User: The target is Peptidase M15: MKRLNDFQLSKHFNLREFMCPCCGRVKIYPDLIEALELLRKYIGAKPIYITSGYRCPEHNRAIGGAPDSDHLYGYAADIVVEGMSGAALALAATAFPTLIKRIGTYDGNSEMVHIGIQDRSPLPSRWGPVWSEQERDDKNA

The starting nanobody, numbered sequentially like the target, is: QVQLQESGGGLVQAGGSLRLSCAVSGITVSLYVMYWYRQAPGKQRELVAIITDNGRTYYADSAKGRFTISRDNTKNTVYLQMDNLKPEDTAVYYCNAVQGSRGYWGQGTQVTVSS

Here is the predicted structure of the unmutated complex.
Amino acid sequence: MKRLNDFQLSKHFNLREFMCPCCGRVKIYPDLIEALELLRKYIGAKPIYITSGYRCPEHNRAIGGAPDSDHLYGYAADIVVEGMSGAALALAATAFPTLIKRIGTYDGNSEMVHIGIQDRSPLPSRWGPVWSEQERDDKNA
Amino acid sequence: QVQLQESGGGLVQAGGSLRLSCAVSGITVSLYVMYWYRQAPGKQRELVAIITDNGRTYYADSAKGRFTISRDNTKNTVYLQMDNLKPEDTAVYYCNAVQGSRGYWGQGTQVTVSS
Repeated sequence: MKRLNDFQLSKHFNLREFMCPCCGRVKIYPDLIEALELLRKYIGAKPIYITSGYRCPEHNRAIGGAPDSDHLYGYAADIVVEGMSGAALALAATAFPTLIKRIGTYDGNSEMVHIGIQDRSPLPSRWGPVWSEQERDDKNA
Repeated sequence: QVQLQESGGGLVQAGGSLRLSCAVSGITVSLYVMYWYRQAPGKQRELVAIITDNGRTYYADSAKGRFTISRDNTKNTVYLQMDNLKPEDTAVYYCNAVQGSRGYWGQGTQVTVSS
């Protein structure tokens, strides 16, 4: 083991996938890992790529993240799955409502999905272009 | 003003190599998750490779072992080295930069692999 945070959290997810890129710090909860493993199995065991995990306050500000982002607390991951649209992936995530509380989608990449394990009411549970106006409860992301 | 400009595409025989470049201005690539996608005529766009802002790389099954994504922060450029090219790699290749809700796409570069 030669890399910071090189520790296997589960069969398919390593701690280093979730670290903040600017400082290497990480916050992670067992429920997020469980959600990701269940989702992976549900979508046919396709690899789930973690494109963003924990963000420290400095990094979150630098990238224009929301002041109270899920990522600041380790509640969320942004994910991409090879061969799935963001729409299909977001819909798949709705199959796990006891673990996946918040599902966001993005204009900038139609394949990427935010999954969050913590209810953040009154912050929205669904946002971004994948959701119909009736499904969406828009908020500052 | 953000601009992503792909280059390095062209015609190559099967088994050959190409290196694609995505030259970026207006943003700092190390703060973005950088993607390569490709789209063949009549097909949906598909993921090829990812380099995250923490430097980790991911590859689609079709690219593993043959393609390498990398980044040069001093030139603000992302690369896709493509080796052992096959006719099924023929497509327009796009780079994509994503940071939170912000996203930018290049215009694409054509790669054509002849048998």

Expert: All structures and binding changes here are computed predictions, unconfirmed by measurement.

User: Do the binder mutations Y35W, R56E and Y58V impair binding?

Expert: Yes, predicted binding is impaired, so the starting design stays. Originally, Y35 in CDR1 rests against target V80. In CDR2, R56 forms a salt bridge with target E17, while Y58 hydrogen-bonds to target E17 and the target's I50 backbone. The variant cannot be placed reliably, but glutamate may repel E17, and valine lacks tyrosine's hydroxyl.

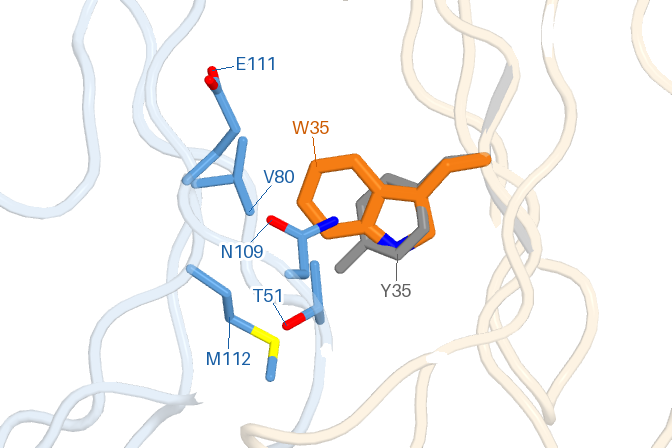
Y35W overlaid on the earlier pose near target V80, N109 and E111, with the old side chain gray, the new one orange and target residues blue. Here and below, any dashes link polar atoms that lie close in one sampled model; the description keeps to bonds found in a majority of the models.

User: Does combining G55D, R56P and S101R improve binding, or is it a liability?

Expert: It's a large predicted liability against the starting design. Beforehand, G55 has no stable contact, and S101 in CDR3 only grazes target Y106, D107 and G108. Proline would remove the salt bridge to target E17 and might distort CDR2, though the variant's placement is uncertain.

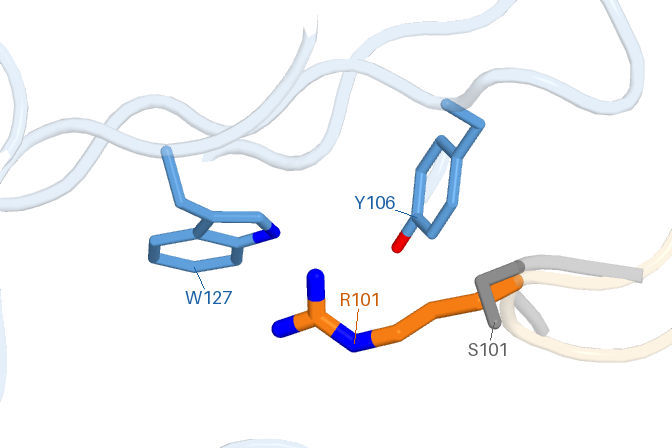
S101R with target Y106 and W127.

User: Describe the change in predicted affinity from Y35V with D53R.

Expert: Predicted affinity falls sharply. In the starting design, D53 in CDR2 lies against target P21 and hydrogen-bonds to target H59. Arginine may be too long or unsuitably charged there, but no dependable pose emerges, and losing the Y35 ring could also matter.

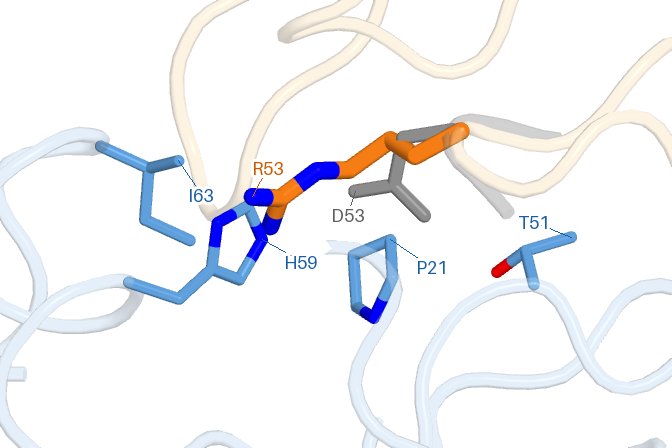
D53R overlaid on the earlier pose near target P21 and H59.

User: Is L31E with Y35Q and N54G something I'd regret ordering?

Expert: Probably; predicted binding gets much worse, and the starting design remains the best design so far. There, L31 brushes target H59 and I63, while N54 hydrogen-bonds to the target's M19 backbone and touches its P21. Glycine removes that side chain and may loosen CDR2. The new contacts are unresolved, so the blame cannot be divided.

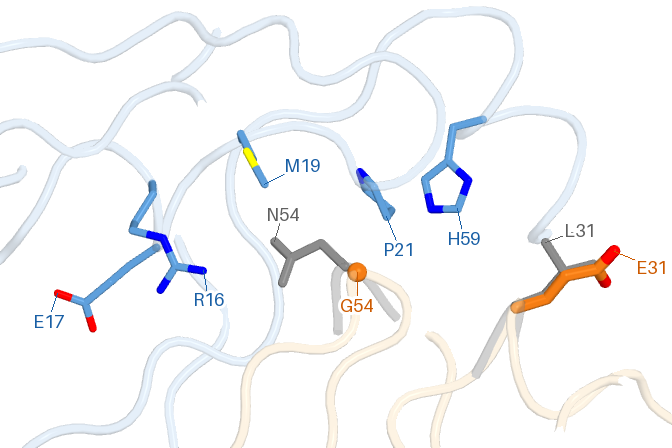
N54G and L31E overlaid on the earlier pose near target M19, P21 and H59.

User: Assess whether R56I with V98N damages binding.

Expert: It doesn't; predicted binding improves greatly, making this the best design so far. I56 keeps arginine's packing against target R16 and E17, giving up the salt bridge but also removing a positive charge beside R16. In CDR3, V98 lay against target N109 and M112, whereas N98 hydrogen-bonds to target N109 and the G108 backbone.

Less repulsion and better polar pairing may both help, apparently outweighing lost contacts from binder Y35, Y37 and N96. This step doesn't separate the two mutations.

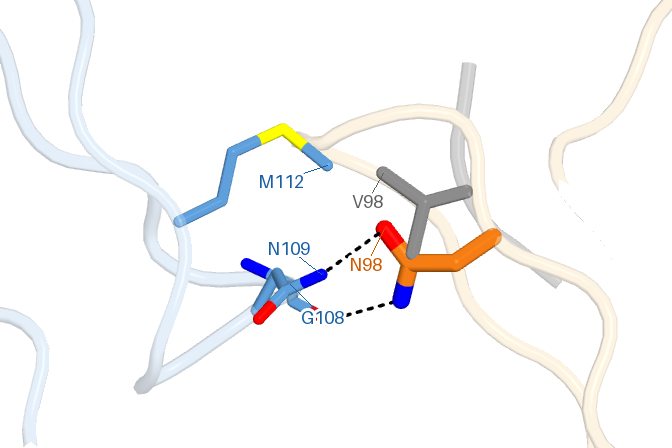
V98N with target G108, N109 and M112.

User: Can you tell me whether adding D53E, S101R and G103D improves or worsens binding?

Expert: It worsens predicted binding, so they are dropped. D53 now only touches target P21; E53 keeps that contact and adds a hydrogen bond to target H59. R101 merely skims target G108, while D103 sits against it more fully than glycine did. These contacts don't explain the loss.

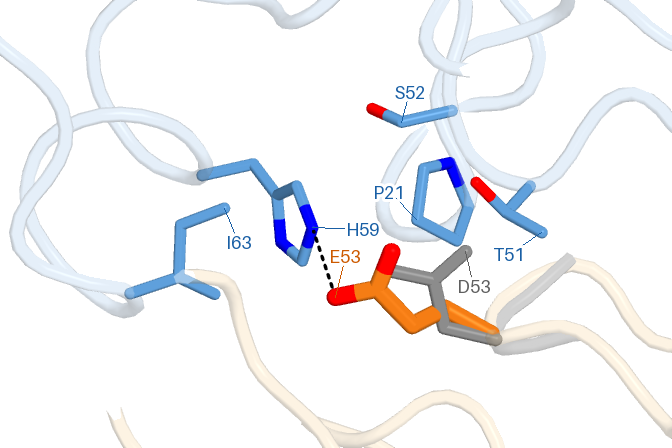
D53E with target P21, T51 and H59.

User: Do Y58S and N98D impair binding?

Expert: Yes, predicted binding is severely impaired. In the best design so far, Y58 lies against target E17, Y49 and I50 while making its hydrogen bonds, and N98 bonds to target G108 and N109. Serine probably cannot span tyrosine's site, and aspartate loses the amide's hydrogen-bond donor. Both ideas are inferences, since the variant has no reliable pose.

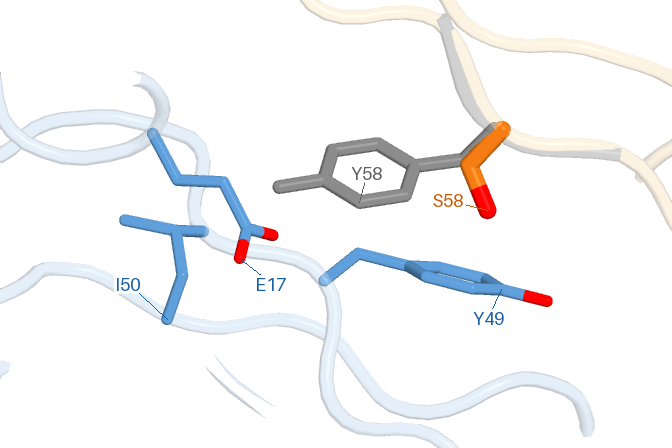
Y58S overlaid on the earlier pose near target E17, Y49 and I50.

User: Does D53N with I56V improve binding, or is it a liability?

Expert: Neither; it's predicted to be neutral and isn't kept. N53 still meets target P21, V56 still meets target R16 and E17, and binder N54 gains a hydrogen bond to the R16 backbone. This suggests that position 53 can do without its charge and 56 tolerates a smaller branched side chain.

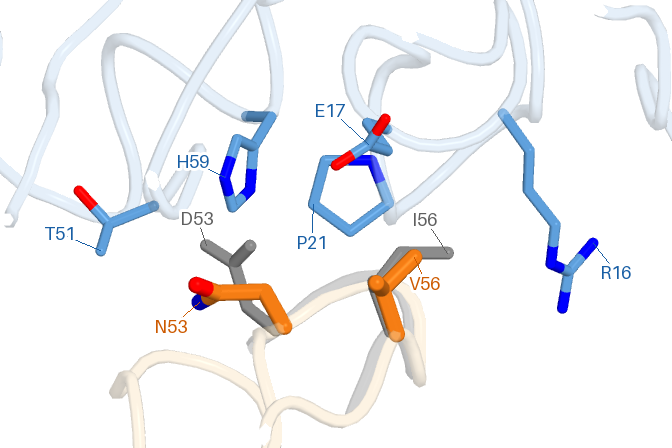
D53N and I56V with target R16, E17 and P21.

User: Describe the change in predicted affinity from D53E with Y59N.

Expert: Predicted affinity holds steady, and neither mutation is carried forward. E53 again adds a hydrogen bond to target H59, and binder Y35 gains one to target N109, without a net benefit. Binder position 59 bonds to target Y49 through its backbone, which probably explains why asparagine preserves the contact.

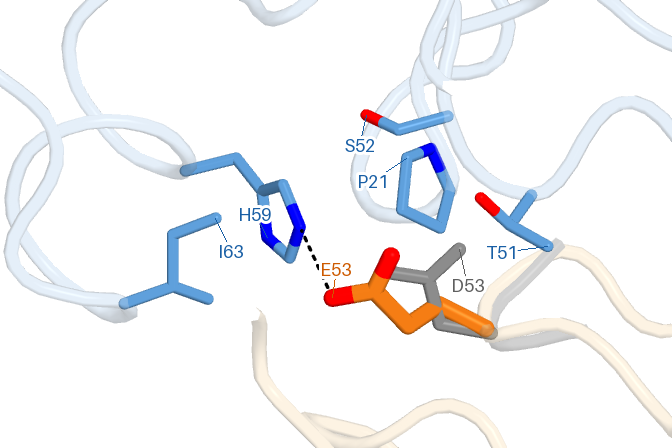
D53E with target P21, S52 and H59.

User: Would I regret ordering D53I alone, binding-wise?

Expert: Probably; predicted binding gets far worse. Isoleucine keeps the contact with target P21 and adds packing against target H59, so lost contact isn't the explanation. Since aspartate, asparagine and glutamate all appear tolerated, the site seems to prefer a polar group over a branched hydrophobic one.

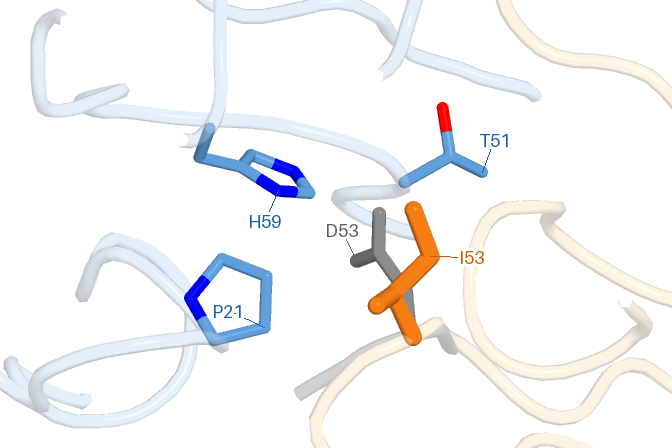
D53I with target P21, T51 and H59.

User: Assess whether I50E, Y58A and G103W damage binding.

Expert: They do; predicted binding suffers badly. Binder I50 and Y58 both rest on target Y49 beforehand, so a charge at one and a truncation at the other could dismantle that patch. Tryptophan might also crowd target G108. The variant's binding geometry is too uncertain to tell.

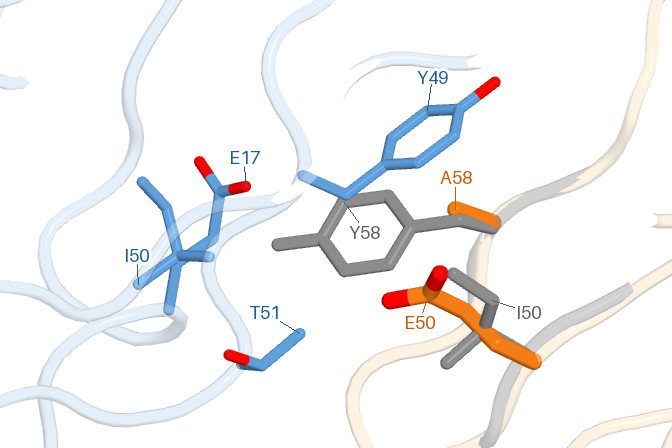
Y58A and I50E overlaid on the earlier pose near target E17, Y49 and I50.

User: Can you tell me whether G103S improves or worsens binding?

Expert: It improves predicted binding and joins R56I and V98N in the best design so far. Glycine hardly reached target G108, whereas serine nestles against it and hydrogen-bonds to its backbone. Binder N98 loses its own bond to that backbone, so the gain may come from closer packing or a better placed bond.

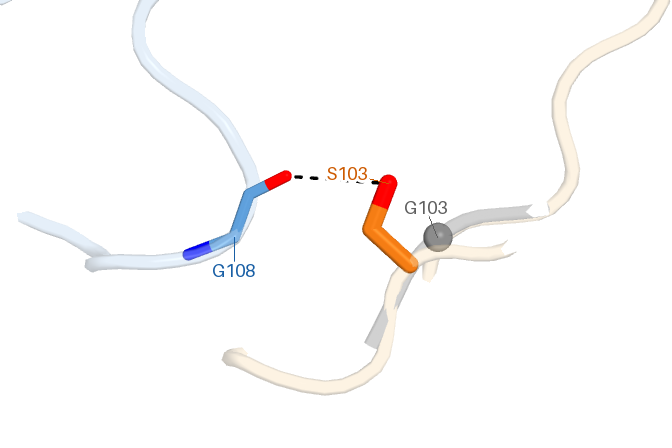
G103S with target G108.

User: Do V33P, T52I and G100A impair binding?

Expert: Yes, predicted binding is heavily impaired, and they are dropped. P33 retains valine's contact with target T51, I52 presses closer to T51, and A100 grazes more of the target than glycine did. Elsewhere, binder N54 trades its bond to the target's M19 backbone for one to R16, while binder L31 and Y58 lose packing against target I63 and I50, respectively. CDR1 and CDR2 may have shifted, but no single mutation can be blamed.

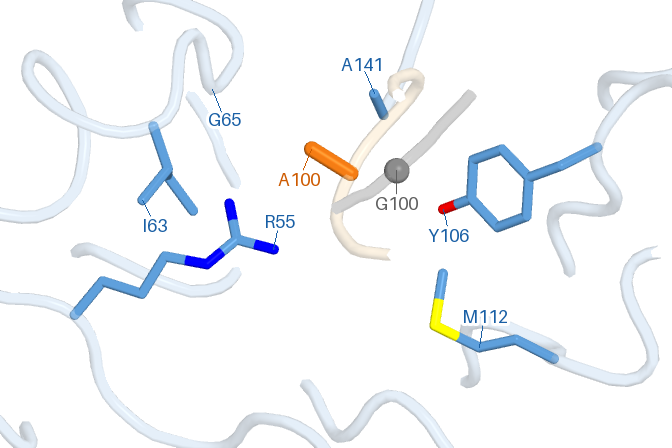
G100A with target R55, I63, Y106 and M112.

User: Does R102L improve binding, or is it a liability?

Expert: Neither; it's neutral in the predictions, so R102 stays. Arginine hydrogen-bonds to the target's I63 backbone, while leucine makes no lasting contact. That bond seems to contribute little.

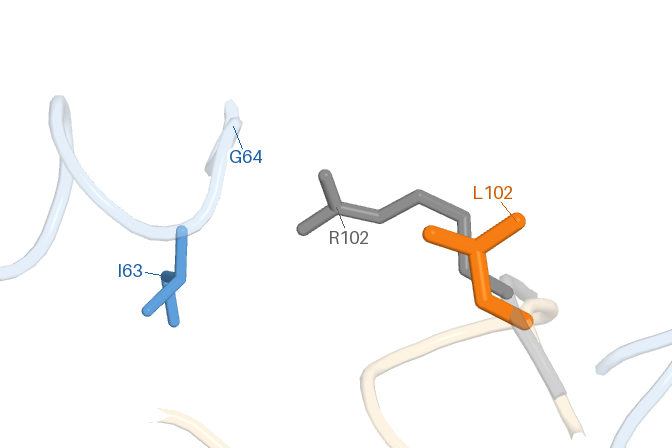
R102L with target I63 and G64.

User: Describe the change in predicted affinity from G100A, S101H and S103Y.

Expert: Predicted affinity rises, and all three are kept. Where S101 only brushed the target, H101 hydrogen-bonds to the target's G64 backbone and lies against its G64 and D138. Y103 gives up serine's hydrogen bond but stays against target G108, and A100 makes only glancing contacts. Binder R102 moves its bond from the backbone of target I63 to that of A62. Histidine's reach is a plausible source of the gain, though this step doesn't isolate it.

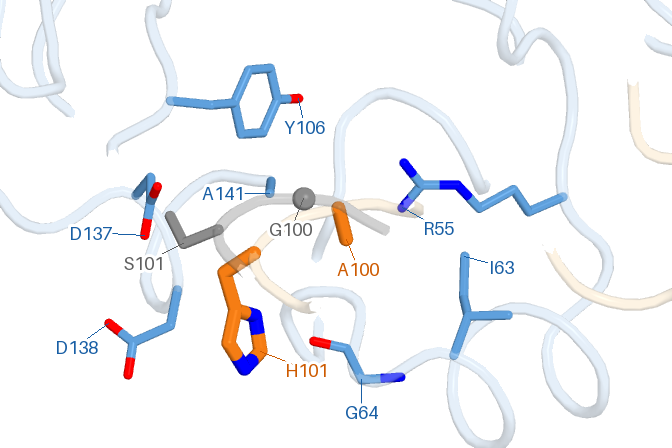
S101H and G100A with target I63, G64, Y106 and D138.

User: Which design comes out best overall?

Expert: The one carrying R56I, V98N, G100A, S101H and G103Y relative to the start. It is predicted to bind far better, with a confidently modelled interface: QVQLQESGGGLVQAGGSLRLSCAVSGITVSLYVMYWYRQAPGKQRELVAIITDNGITYYADSAKGRFTISRDNTKNTVYLQMDNLKPEDTAVYYCNANQAHRYYWGQGTQVTVSS

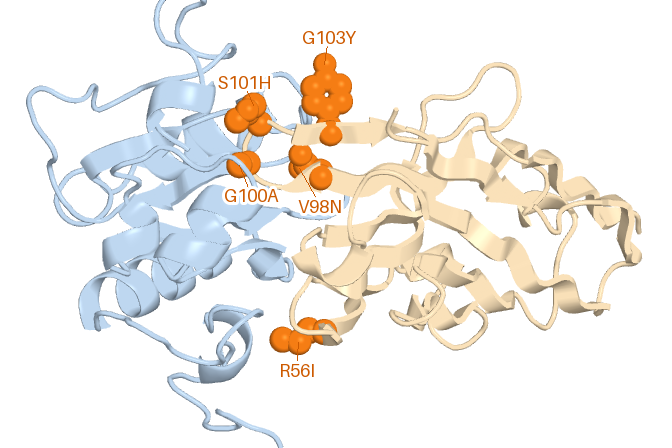
The final complex, with the target pale blue, the binder pale orange and side chains that differ from the start as orange spheres.

User: What does this target want from a binder?

Expert: The predictions favor a CDR2 that keeps its grip: binder I50 and Y58 against target Y49, the Y58 hydroxyl available for hydrogen bonding, and N54 bonding to the target backbone around M19. Position 53 suits a modest polar side chain, and 56 suits isoleucine or valine beside target R16 and E17.

In CDR3, they favor asparagine at 98 facing target N109, histidine at 101 reaching target G64 and D138, and serine or tyrosine at 103 against target G108. Binder positions 59 and 102 look more forgiving.

They argue directly against isoleucine at 53. Shrinking Y58, replacing Y35 or N54, placing arginine at 53 or 101, and introducing proline at 33 or 56 also look unfavorable, but only on the evidence of combined mutations.